# Design review: an antibody Fv against a Bacillaceae HTH psq-type domain-containing protein

Target sequence (residues cited without a prefix): MNLKYDWEQAERYFIGSGEESGLTLKDTSEQFNIPYQTVRRYAAAHKWHSRRYRAWIKKKHGMEFEDHLKALHDEVMNGG

Starting Fv (heavy chain H: and light chain L:, each numbered sequentially): VH: EVTLKESGPALVKPTQTLTLTCTFSGFSLSTRGVGVGWIRQPPGKALEWLANIFWDDDKYYNPSLKNRLTISKDTSKNQVVLTMTNMDPVDTATYYCARLLLGVMYVWGQGTMVTVSS VL: DIQMTQSPSSLSASVGDRVTITCLASEDIDIFLAWYQQKPGKAPKLLIYAASYLGSGVPSRFSGSGSGTDYTLTISSLQPEDFATYYCQQGVYPPLTFGGGTKVEIK

Folding the sequences together gives this model.
Amino acid sequence: MNLKYDWEQAERYFIGSGEESGLTLKDTSEQFNIPYQTVRRYAAAHKWHSRRYRAWIKKKHGMEFEDHLKALHDEVMNGG
Amino acid sequence: EVTLKESGPALVKPTQTLTLTCTFSGFSLSTRGVGVGWIRQPPGKALEWLANIFWDDDKYYNPSLKNRLTISKDTSKNQVVLTMTNMDPVDTATYYCARLLLGVMYVWGQGTMVTVSS
Amino acid sequence: DIQMTQSPSSLSASVGDRVTITCLASEDIDIFLAWYQQKPGKAPKLLIYAASYLGSGVPSRFSGSGSGTDYTLTISSLQPEDFATYYCQQGVYPPLTFGGGTKVEIK
Repeated sequence: MNLKYDWEQAERYFIGSGEESGLTLKDTSEQFNIPYQTVRRYAAAHKWHSRRYRAWIKKKHGMEFEDHLKALHDEVMNGG
Repeated sequence: EVTLKESGPALVKPTQTLTLTCTFSGFSLSTRGVGVGWIRQPPGKALEWLANIFWDDDKYYNPSLKNRLTISKDTSKNQVVLTMTNMDPVDTATYYCARLLLGVMYVWGQGTMVTVSS
Repeated sequence: DIQMTQSPSSLSASVGDRVTITCLASEDIDIFLAWYQQKPGKAPKLLIYAASYLGSGVPSRFSGSGSGTDYTLTISSLQPEDFATYYCQQGVYPPLTFGGGTKVEIK
């Protein structure tokens, strides 16, 4: 196994921080000594932003993302 | 009908503090997930997000302006207030408030034009 | 910060033309992309949310597609009332950011 970078720990650090933390991919790059562009490519391939956002929404609202889309649809159609 | 309306001064001098009020009707800011955001648009230029405040009083600011912005709400008055310090002519813009959920600004106010000049 | 690169910045087209506007995110935003239409002198209006869902009262000639970093707004048959500026916006990662806008003019 070739483990050039500790992606498992970097991923846990970013995704586990929660959306409200304000923690960035640049912070992750610095924390794990991984080149920023490399973190960006890995994060995109592994959906880090989406996964962190979905987890935060579930925590904050108590609902799955798909139920949130239904709520947004209702707000869009009824609110305007 | 959900509506939002921005109010505040049309003219501000450089270095002064701008205070804008968003007054809304037809919805409650206590609904889970719902927020109000502020967005500005300099004449002929693109939209720029400024700040959000949510039902649970969480606040988010554009980091390029974070030391200049304060957002607050008064749910009893159906109002959200934005304060922006140290105004400069480059801050001349139309300022909008909007109702949002999941980062989507689905109802906008009409906007208020703020000119910053000596 | 997630930068949104919108292209073209302006275009001219004839009534009935198919118009395509693209929006590139500097980082993956999944499907958390919205499109807004703004007519001169008016506030923006929500057009598309979650990449592909139509806003209230939006005509079916408008459609959105894309995921990840690449997104497209399509007007299948341009109408005179579609003269406006269009903005994409990501809503997943603060600061919330908009594209630079695409001004659509009728020939």

All structures and binding outcomes here are computed predictions, not measurements.

## The CDR-H3 contact patch and its surroundings

The first variant combines H:L102G, L:F32T and L:P95S. H:Leu102 rests against the target's His68 and Leu72, L:Phe32 meets Tyr53 and Phe65, and L:Pro95 has no consistent contact. Benchmarked against the starting Fv, which is the reference until a variant outranks it, this combination ranks lower for predicted binding. It yields no reliable bound structure, and the three effects cannot be separated.

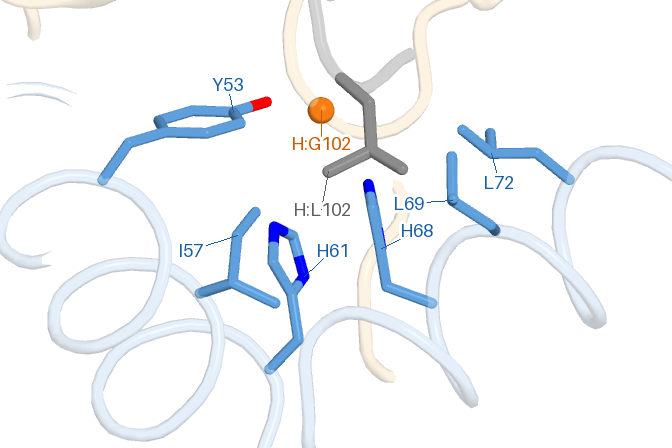
H:L102G near His68 and Leu72, with the old side chain in gray, the new residue in orange and target residues in blue. Throughout, dashed lines are the polar contacts of just the one model drawn; a bond that most other predictions lack is treated as absent in the text.

H:L101Y replaces a leucine lying against Ala71 and Leu72. The predicted affinity class is unaltered, so the reference stands. Tyrosine keeps those contacts, reaches Glu75 and hydrogen-bonds to His68, additions that bring no evident benefit.

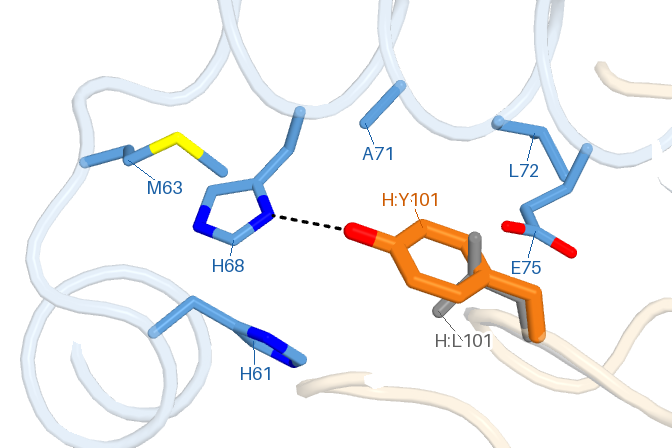
H:L101Y beside His68, Ala71, Leu72 and Glu75.

H:R99Y, H:L102Y and L:D28N come together. H:Arg99 forms a salt bridge with Glu75, H:Leu102 touches His68 and Leu72, and L:Asp28 sits against Ala44 while pairing with Lys47. With these substitutions, the binder is expected to grip the target worse. It cannot be placed with confidence; removing charged partners for Glu75 and Lys47 may contribute, as may the added bulk at H:102.

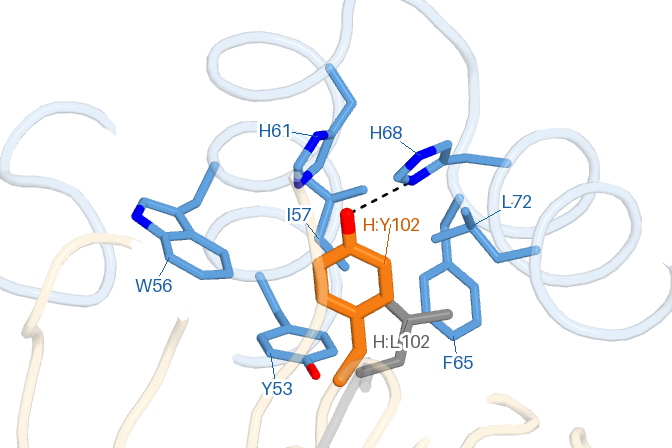
H:L102Y among Tyr53, His61, His68 and Leu72.

H:L102G alone removes the side chain that meets His68 and Leu72. In summary, the prediction is a setback. No dependable binding geometry emerges, suggesting that the starting loop relies on this leucine to seat itself.

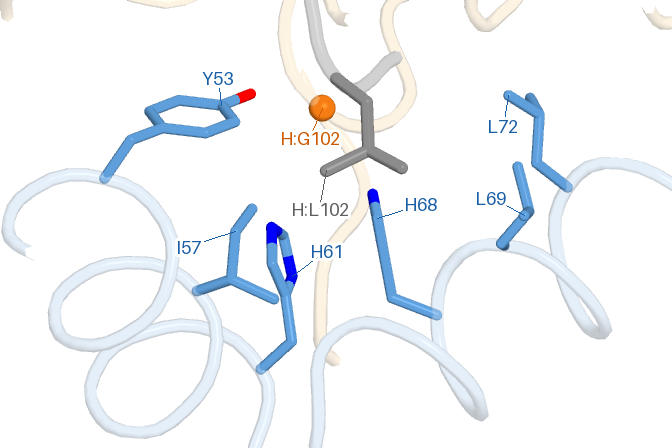
H:L102G with Ile57, His61, His68 and Leu72.

## The heavy-chain loops around Tyr53 and Trp56

H:Y60N changes a CDR-H2 tyrosine that only grazes Glu20 and Trp56. After this substitution, the Fv is predicted to bind as before, and the reference is unchanged. Asparagine finds no lasting contact, while H:Asp58 settles against Lys60. The ring apparently contributes little in this setting.

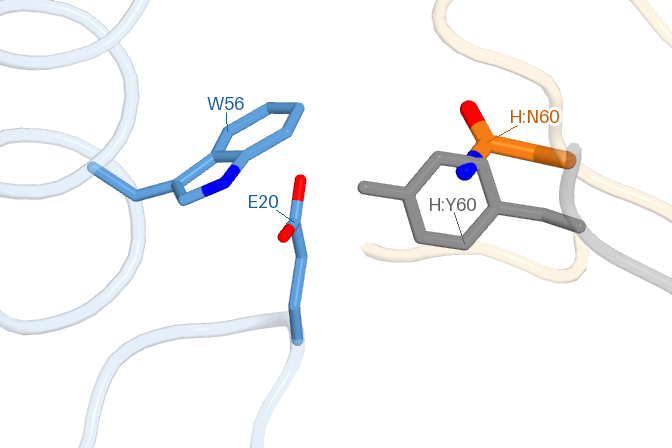
H:Y60N near Glu20 and Trp56.

The next variant joins H:L101Y, H:G103Y and L:V92I. H:Leu101 contacts Ala71 and Leu72, H:Gly103 just brushes Tyr53, and L:Val92 leans on that same ring. Compared with the reference, the variant ranks higher for predicted binding, and all three substitutions carry forward.

H:Tyr101 hydrogen-bonds to His68, H:Tyr103 lies against Tyr53 and Trp56 while hydrogen-bonding to Glu19, and L:Ile92 spans His49, Ser50 and Tyr53. H:Leu102 trades Leu72 for His61, and new hydrogen bonds link H:Tyr60 to Trp56 and L:Glu27 to Tyr36. Fuller coverage of the target's aromatic surface plausibly helps, although no single substitution can take the credit.

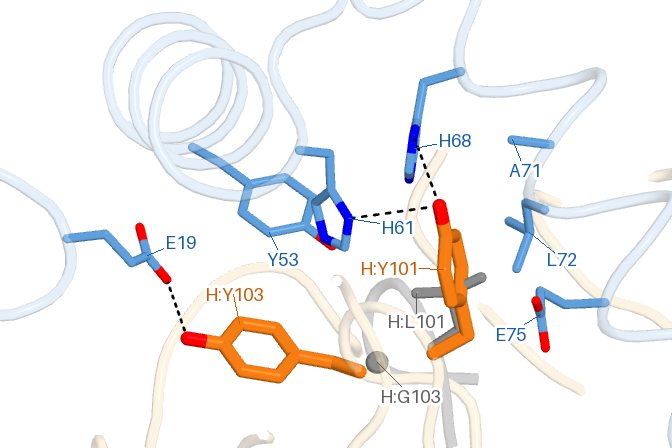
H:L101Y and H:G103Y with Glu19, Tyr53, His68 and Leu72.

H:L102G is now applied to this reference, where the leucine touches Ile57, His61 and His68. The predicted affinity class is greatly improved, and the variant becomes the reference. Glycine merely skims Tyr53, His61 and His68, and L:Glu27 gains contact with Arg40, which hardly explains so large a gain. With tyrosines on either side providing anchorage, glycine may relieve crowding or allow a better backbone conformation. The same substitution hurts the starting Fv, so its value depends on the surrounding sequence.

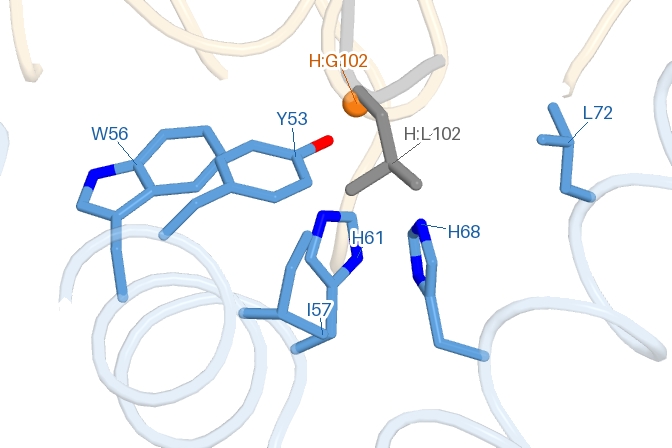
H:L102G amid Tyr53, Ile57, His61 and His68.

## The CDR3 loops at Glu19, Arg52 and Glu75

L:P94R replaces a CDR-L3 proline resting on Glu19. With arginine here, the modelled grip is worse. The new residue forms a salt bridge with Glu19 and hydrogen-bonds to its backbone, but H:Tyr103 loses its packing against Tyr53 and Trp56, and H:Phe54 leaves Trp56. The charge pair probably cannot repay the lost aromatic contacts, and proline's rigidity may matter too.

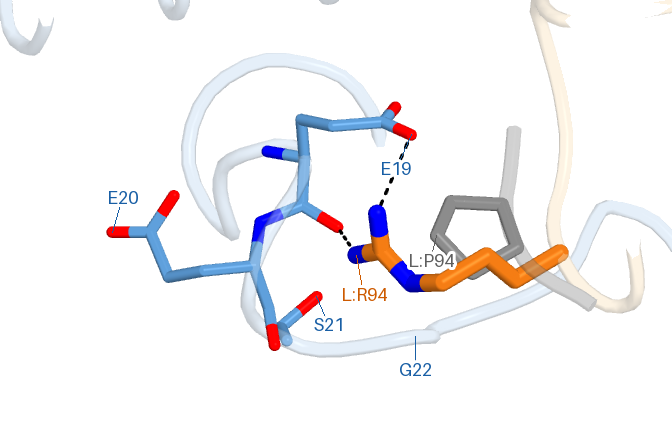
L:P94R beside Glu19, Glu20, Ser21 and Gly22.

H:Y106H alters a tyrosine that hydrogen-bonds to Glu75 and lies along Glu75, Val76 and Gly79. The computed result is a setback. Histidine retains Val76 and Gly79 but loses Glu75, probably because the shorter side chain cannot reach it.

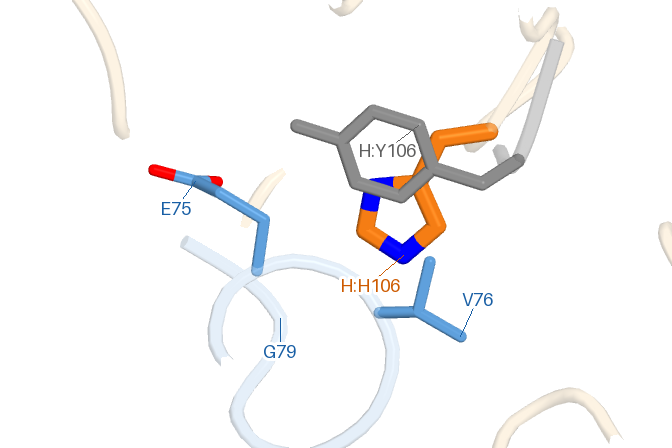
H:Y106H with Glu75, Val76 and Gly79.

L:Y93D replaces a tyrosine that touches Gly22, Thr24, His49 and Arg52 and hydrogen-bonds to the backbone of Gly22 and Leu23. Afterward, binding is expected to stay about the same, so the substitution is not kept. Aspartate retains His49 and forms a salt bridge with Arg52, but also approaches Glu19. Repulsion there, together with the lost contacts, may cancel the attraction.

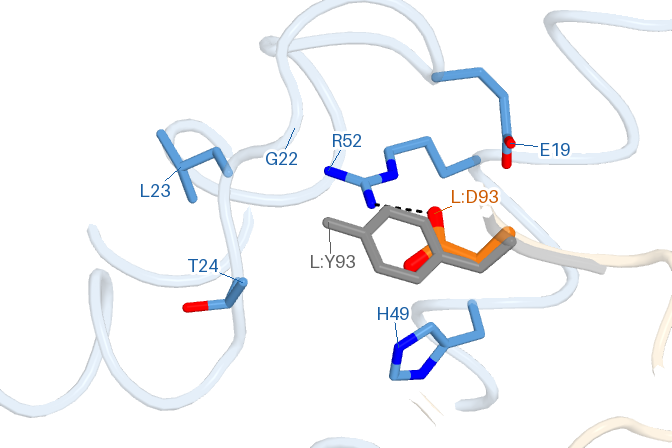
L:Y93D among Glu19, Gly22, His49 and Arg52.

H:Y103R exchanges the tyrosine that hydrogen-bonds to Glu19 and covers Tyr53 and Trp56. Against the reference, this variant ranks lower for predicted binding. Arginine pairs with Glu19 and still touches Tyr53, but both it and H:Phe54 lose Trp56. As at L:94, a salt bridge to Glu19 seems a poor trade for aromatic packing.

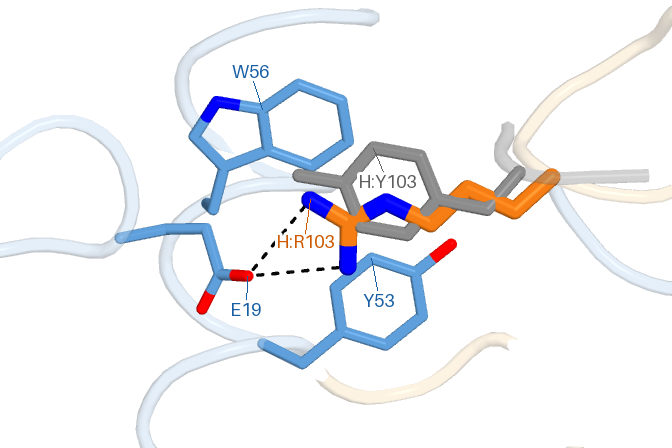
H:Y103R facing Glu19, Tyr53 and Trp56.

## CDR-L3 along the His49 to Tyr53 helix

L:I92Y puts a ring in place of the isoleucine nestled against His49, Ser50 and Tyr53. Predicted affinity is severely compromised. Tyrosine keeps His49 and Ser50 and hydrogen-bonds to the Ser50 backbone, but gives up Tyr53, while L:Glu27 loses Leu25 and Tyr36. The ring may be too large to fit without shifting the light chain.

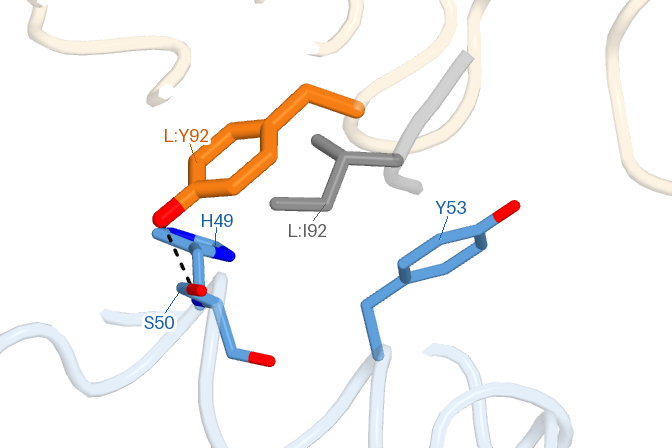
L:I92Y against His49, Ser50 and Tyr53.

L:I92D introduces a charge where isoleucine meets the same three residues. With aspartate, the binder is predicted to grip far worse. No trustworthy complex results. A likely cause is the cost of stripping water from a carboxylate at a site suited to nonpolar packing.

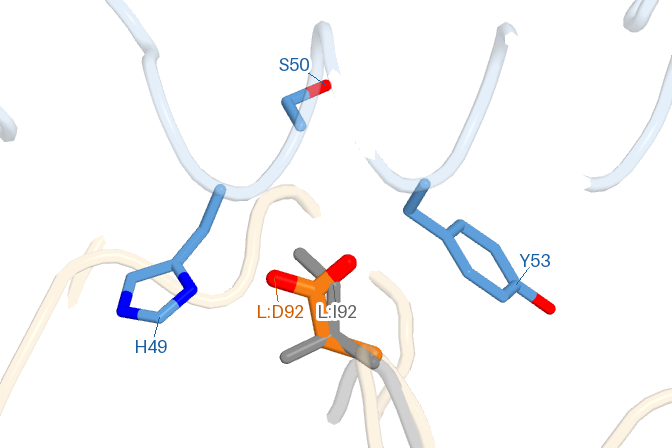
L:I92D laid onto the reference's pose, with His49, Ser50 and Tyr53.

L:Y93S shortens the tyrosine that reaches from the Gly22 to Thr24 stretch across to His49 and Arg52. The prediction amounts to an improvement, and this variant becomes the reference. Serine simply hydrogen-bonds to Arg52, so the contacts alone do not explain the gain. A small neutral residue may engage Arg52 without tyrosine's bulk or aspartate's repulsion from Glu19.

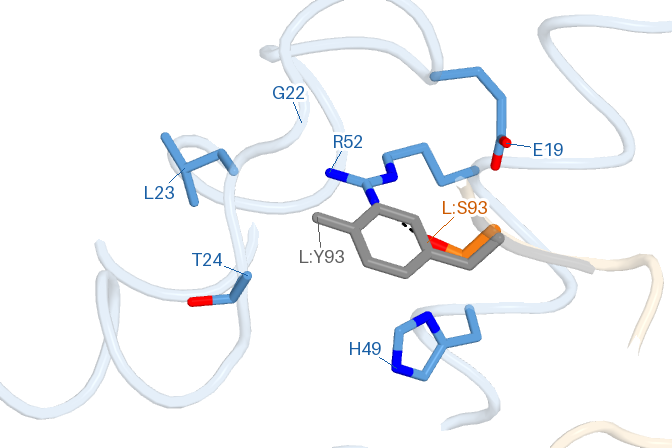
L:Y93S near Glu19, Thr24, His49 and Arg52.

L:I92F replaces the isoleucine on His49, Ser50 and Tyr53 with a nonpolar ring. After this substitution, the Fv is expected to bind much more loosely. Phenylalanine keeps the same partners, but packing is lost between L:Ile2 and His49, L:Glu27 and Arg40, and L:Asp28 and Ala44. Although L:Ser26 gains a backbone hydrogen bond to Arg40, extra bulk again appears to unseat neighboring residues.

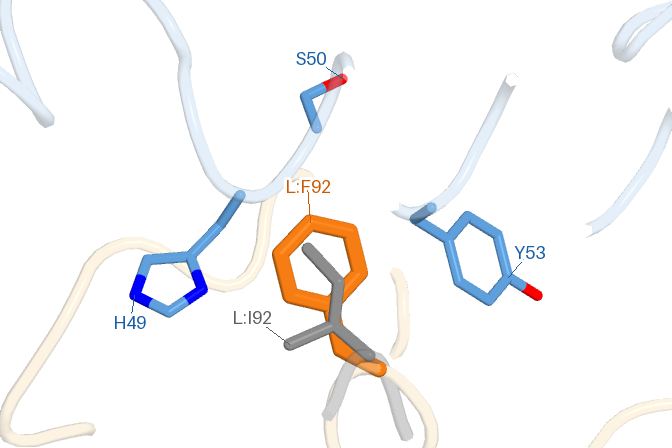
L:I92F alongside His49, Ser50 and Tyr53.

## The Glu75 edge and the light-chain face

H:Y106R replaces the tyrosine that hydrogen-bonds to Glu75 and rests on Glu75 and Val76. Benchmarked against the reference, the variant ranks about equally for predicted binding and is not adopted. Arginine preserves that packing, forms a salt bridge with Glu75 and hydrogen-bonds to its backbone. Taken with the histidine result, this suggests that reaching Glu75 matters more than having a ring.

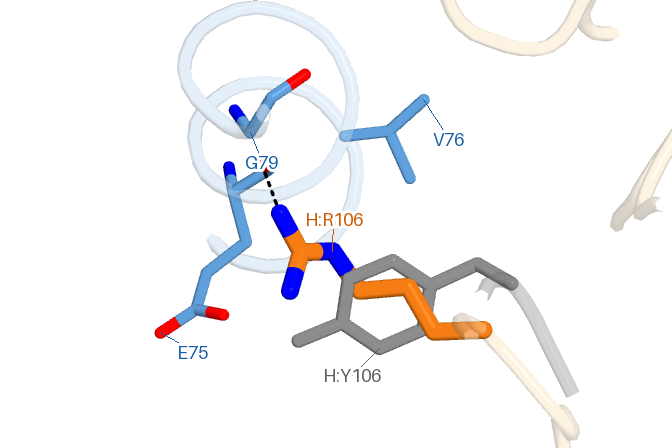
H:Y106R next to Glu75, Val76 and Gly79.

L:F32P changes the CDR-L1 phenylalanine that contacts Tyr53 and Phe65. The computed affinity class is unaltered, and the reference keeps phenylalanine. Proline retains only Tyr53, L:Asp30 loses Ser50 and its salt bridge with Arg54, and L:Pro94 gains Glu19. The contacts do not explain why these losses cost so little.

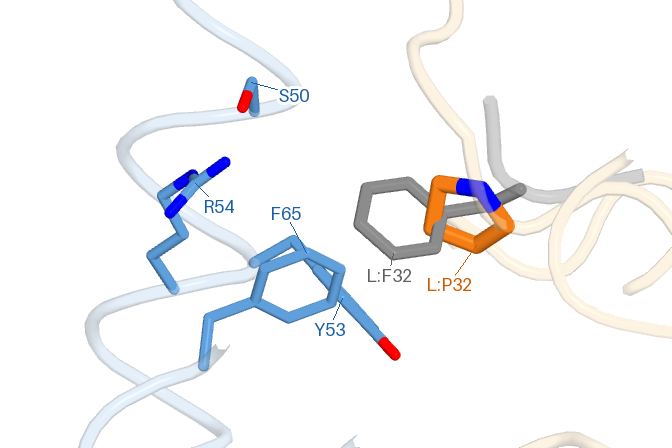
L:F32P with Ser50, Tyr53, Arg54 and Phe65.

L:I92D is tried with L:Ser93 as its neighbor, again replacing the isoleucine against His49, Ser50 and Tyr53. With this substitution, the modelled grip is far worse. The Fv once more has no reliable placement, suggesting that a smaller neighbor does not make this site hospitable to a carboxylate.

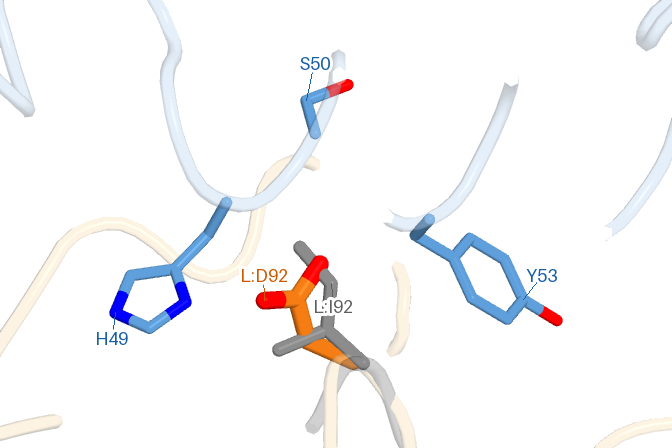
L:I92D superimposed on the reference's pose beside His49, Ser50 and Tyr53.

## The whole interface

The best design carries H:L101Y, H:L102G, H:G103Y, L:V92I and L:Y93S. It ranks far above the starting Fv for predicted binding, and its interface is modelled with confidence.

Final Fv: VH: EVTLKESGPALVKPTQTLTLTCTFSGFSLSTRGVGVGWIRQPPGKALEWLANIFWDDDKYYNPSLKNRLTISKDTSKNQVVLTMTNMDPVDTATYYCARLYGYVMYVWGQGTMVTVSS VL: DIQMTQSPSSLSASVGDRVTITCLASEDIDIFLAWYQQKPGKAPKLLIYAASYLGSGVPSRFSGSGSGTDYTLTISSLQPEDFATYYCQQGISPPLTFGGGTKVEIK

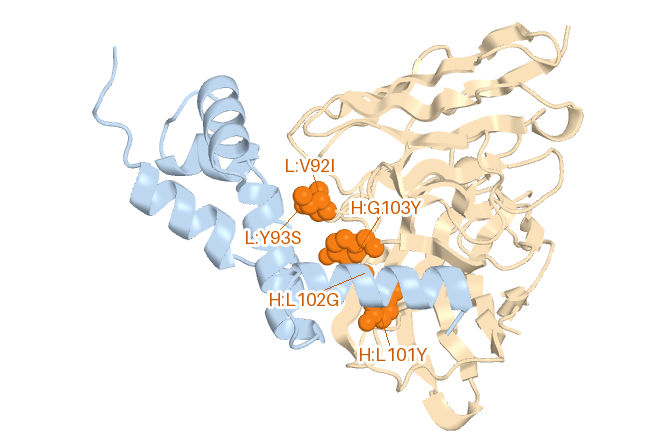
The final complex, with the target in pale blue, the binder in pale orange and side chains that differ from the start as orange spheres.

The predictions favor close, uncrowded packing on the helical surface formed by His49, Ser50, Tyr53 and Trp56. The clearest preference is a branched aliphatic residue at L:92, where isoleucine far outranks tyrosine, phenylalanine and aspartate. Beside it, small neutral serine is favored at L:93, facing Arg52, and proline is preferred to arginine at L:94.

In CDR-H3, the favored arrangement is tyrosine, glycine, tyrosine: H:Tyr101 lies along His68, Ala71 and Leu72, while H:Tyr103 covers Tyr53 and Trp56 and reaches Glu19. Glycine at H:102 helps only in the background carrying both tyrosines and L:Ile92. At H:106, the predictions favor a long side chain that can bond to Glu75, either tyrosine or arginine.

Salt bridges surround this core, joining H:Arg99 to Glu75, H:Asp56 and H:Asp58 to Lys60, L:Asp28 to Lys47 and L:Asp30 to Arg54. None of these binder residues is substituted alone, so their individual worth is uncertain. H:60 and L:32 each tolerate the one substitution tested there in isolation.

The predictions disfavor rings or negative charge at L:92, a residue at H:106 that falls short of Glu75, and arginines that gain Glu19 at the expense of packing against Trp56.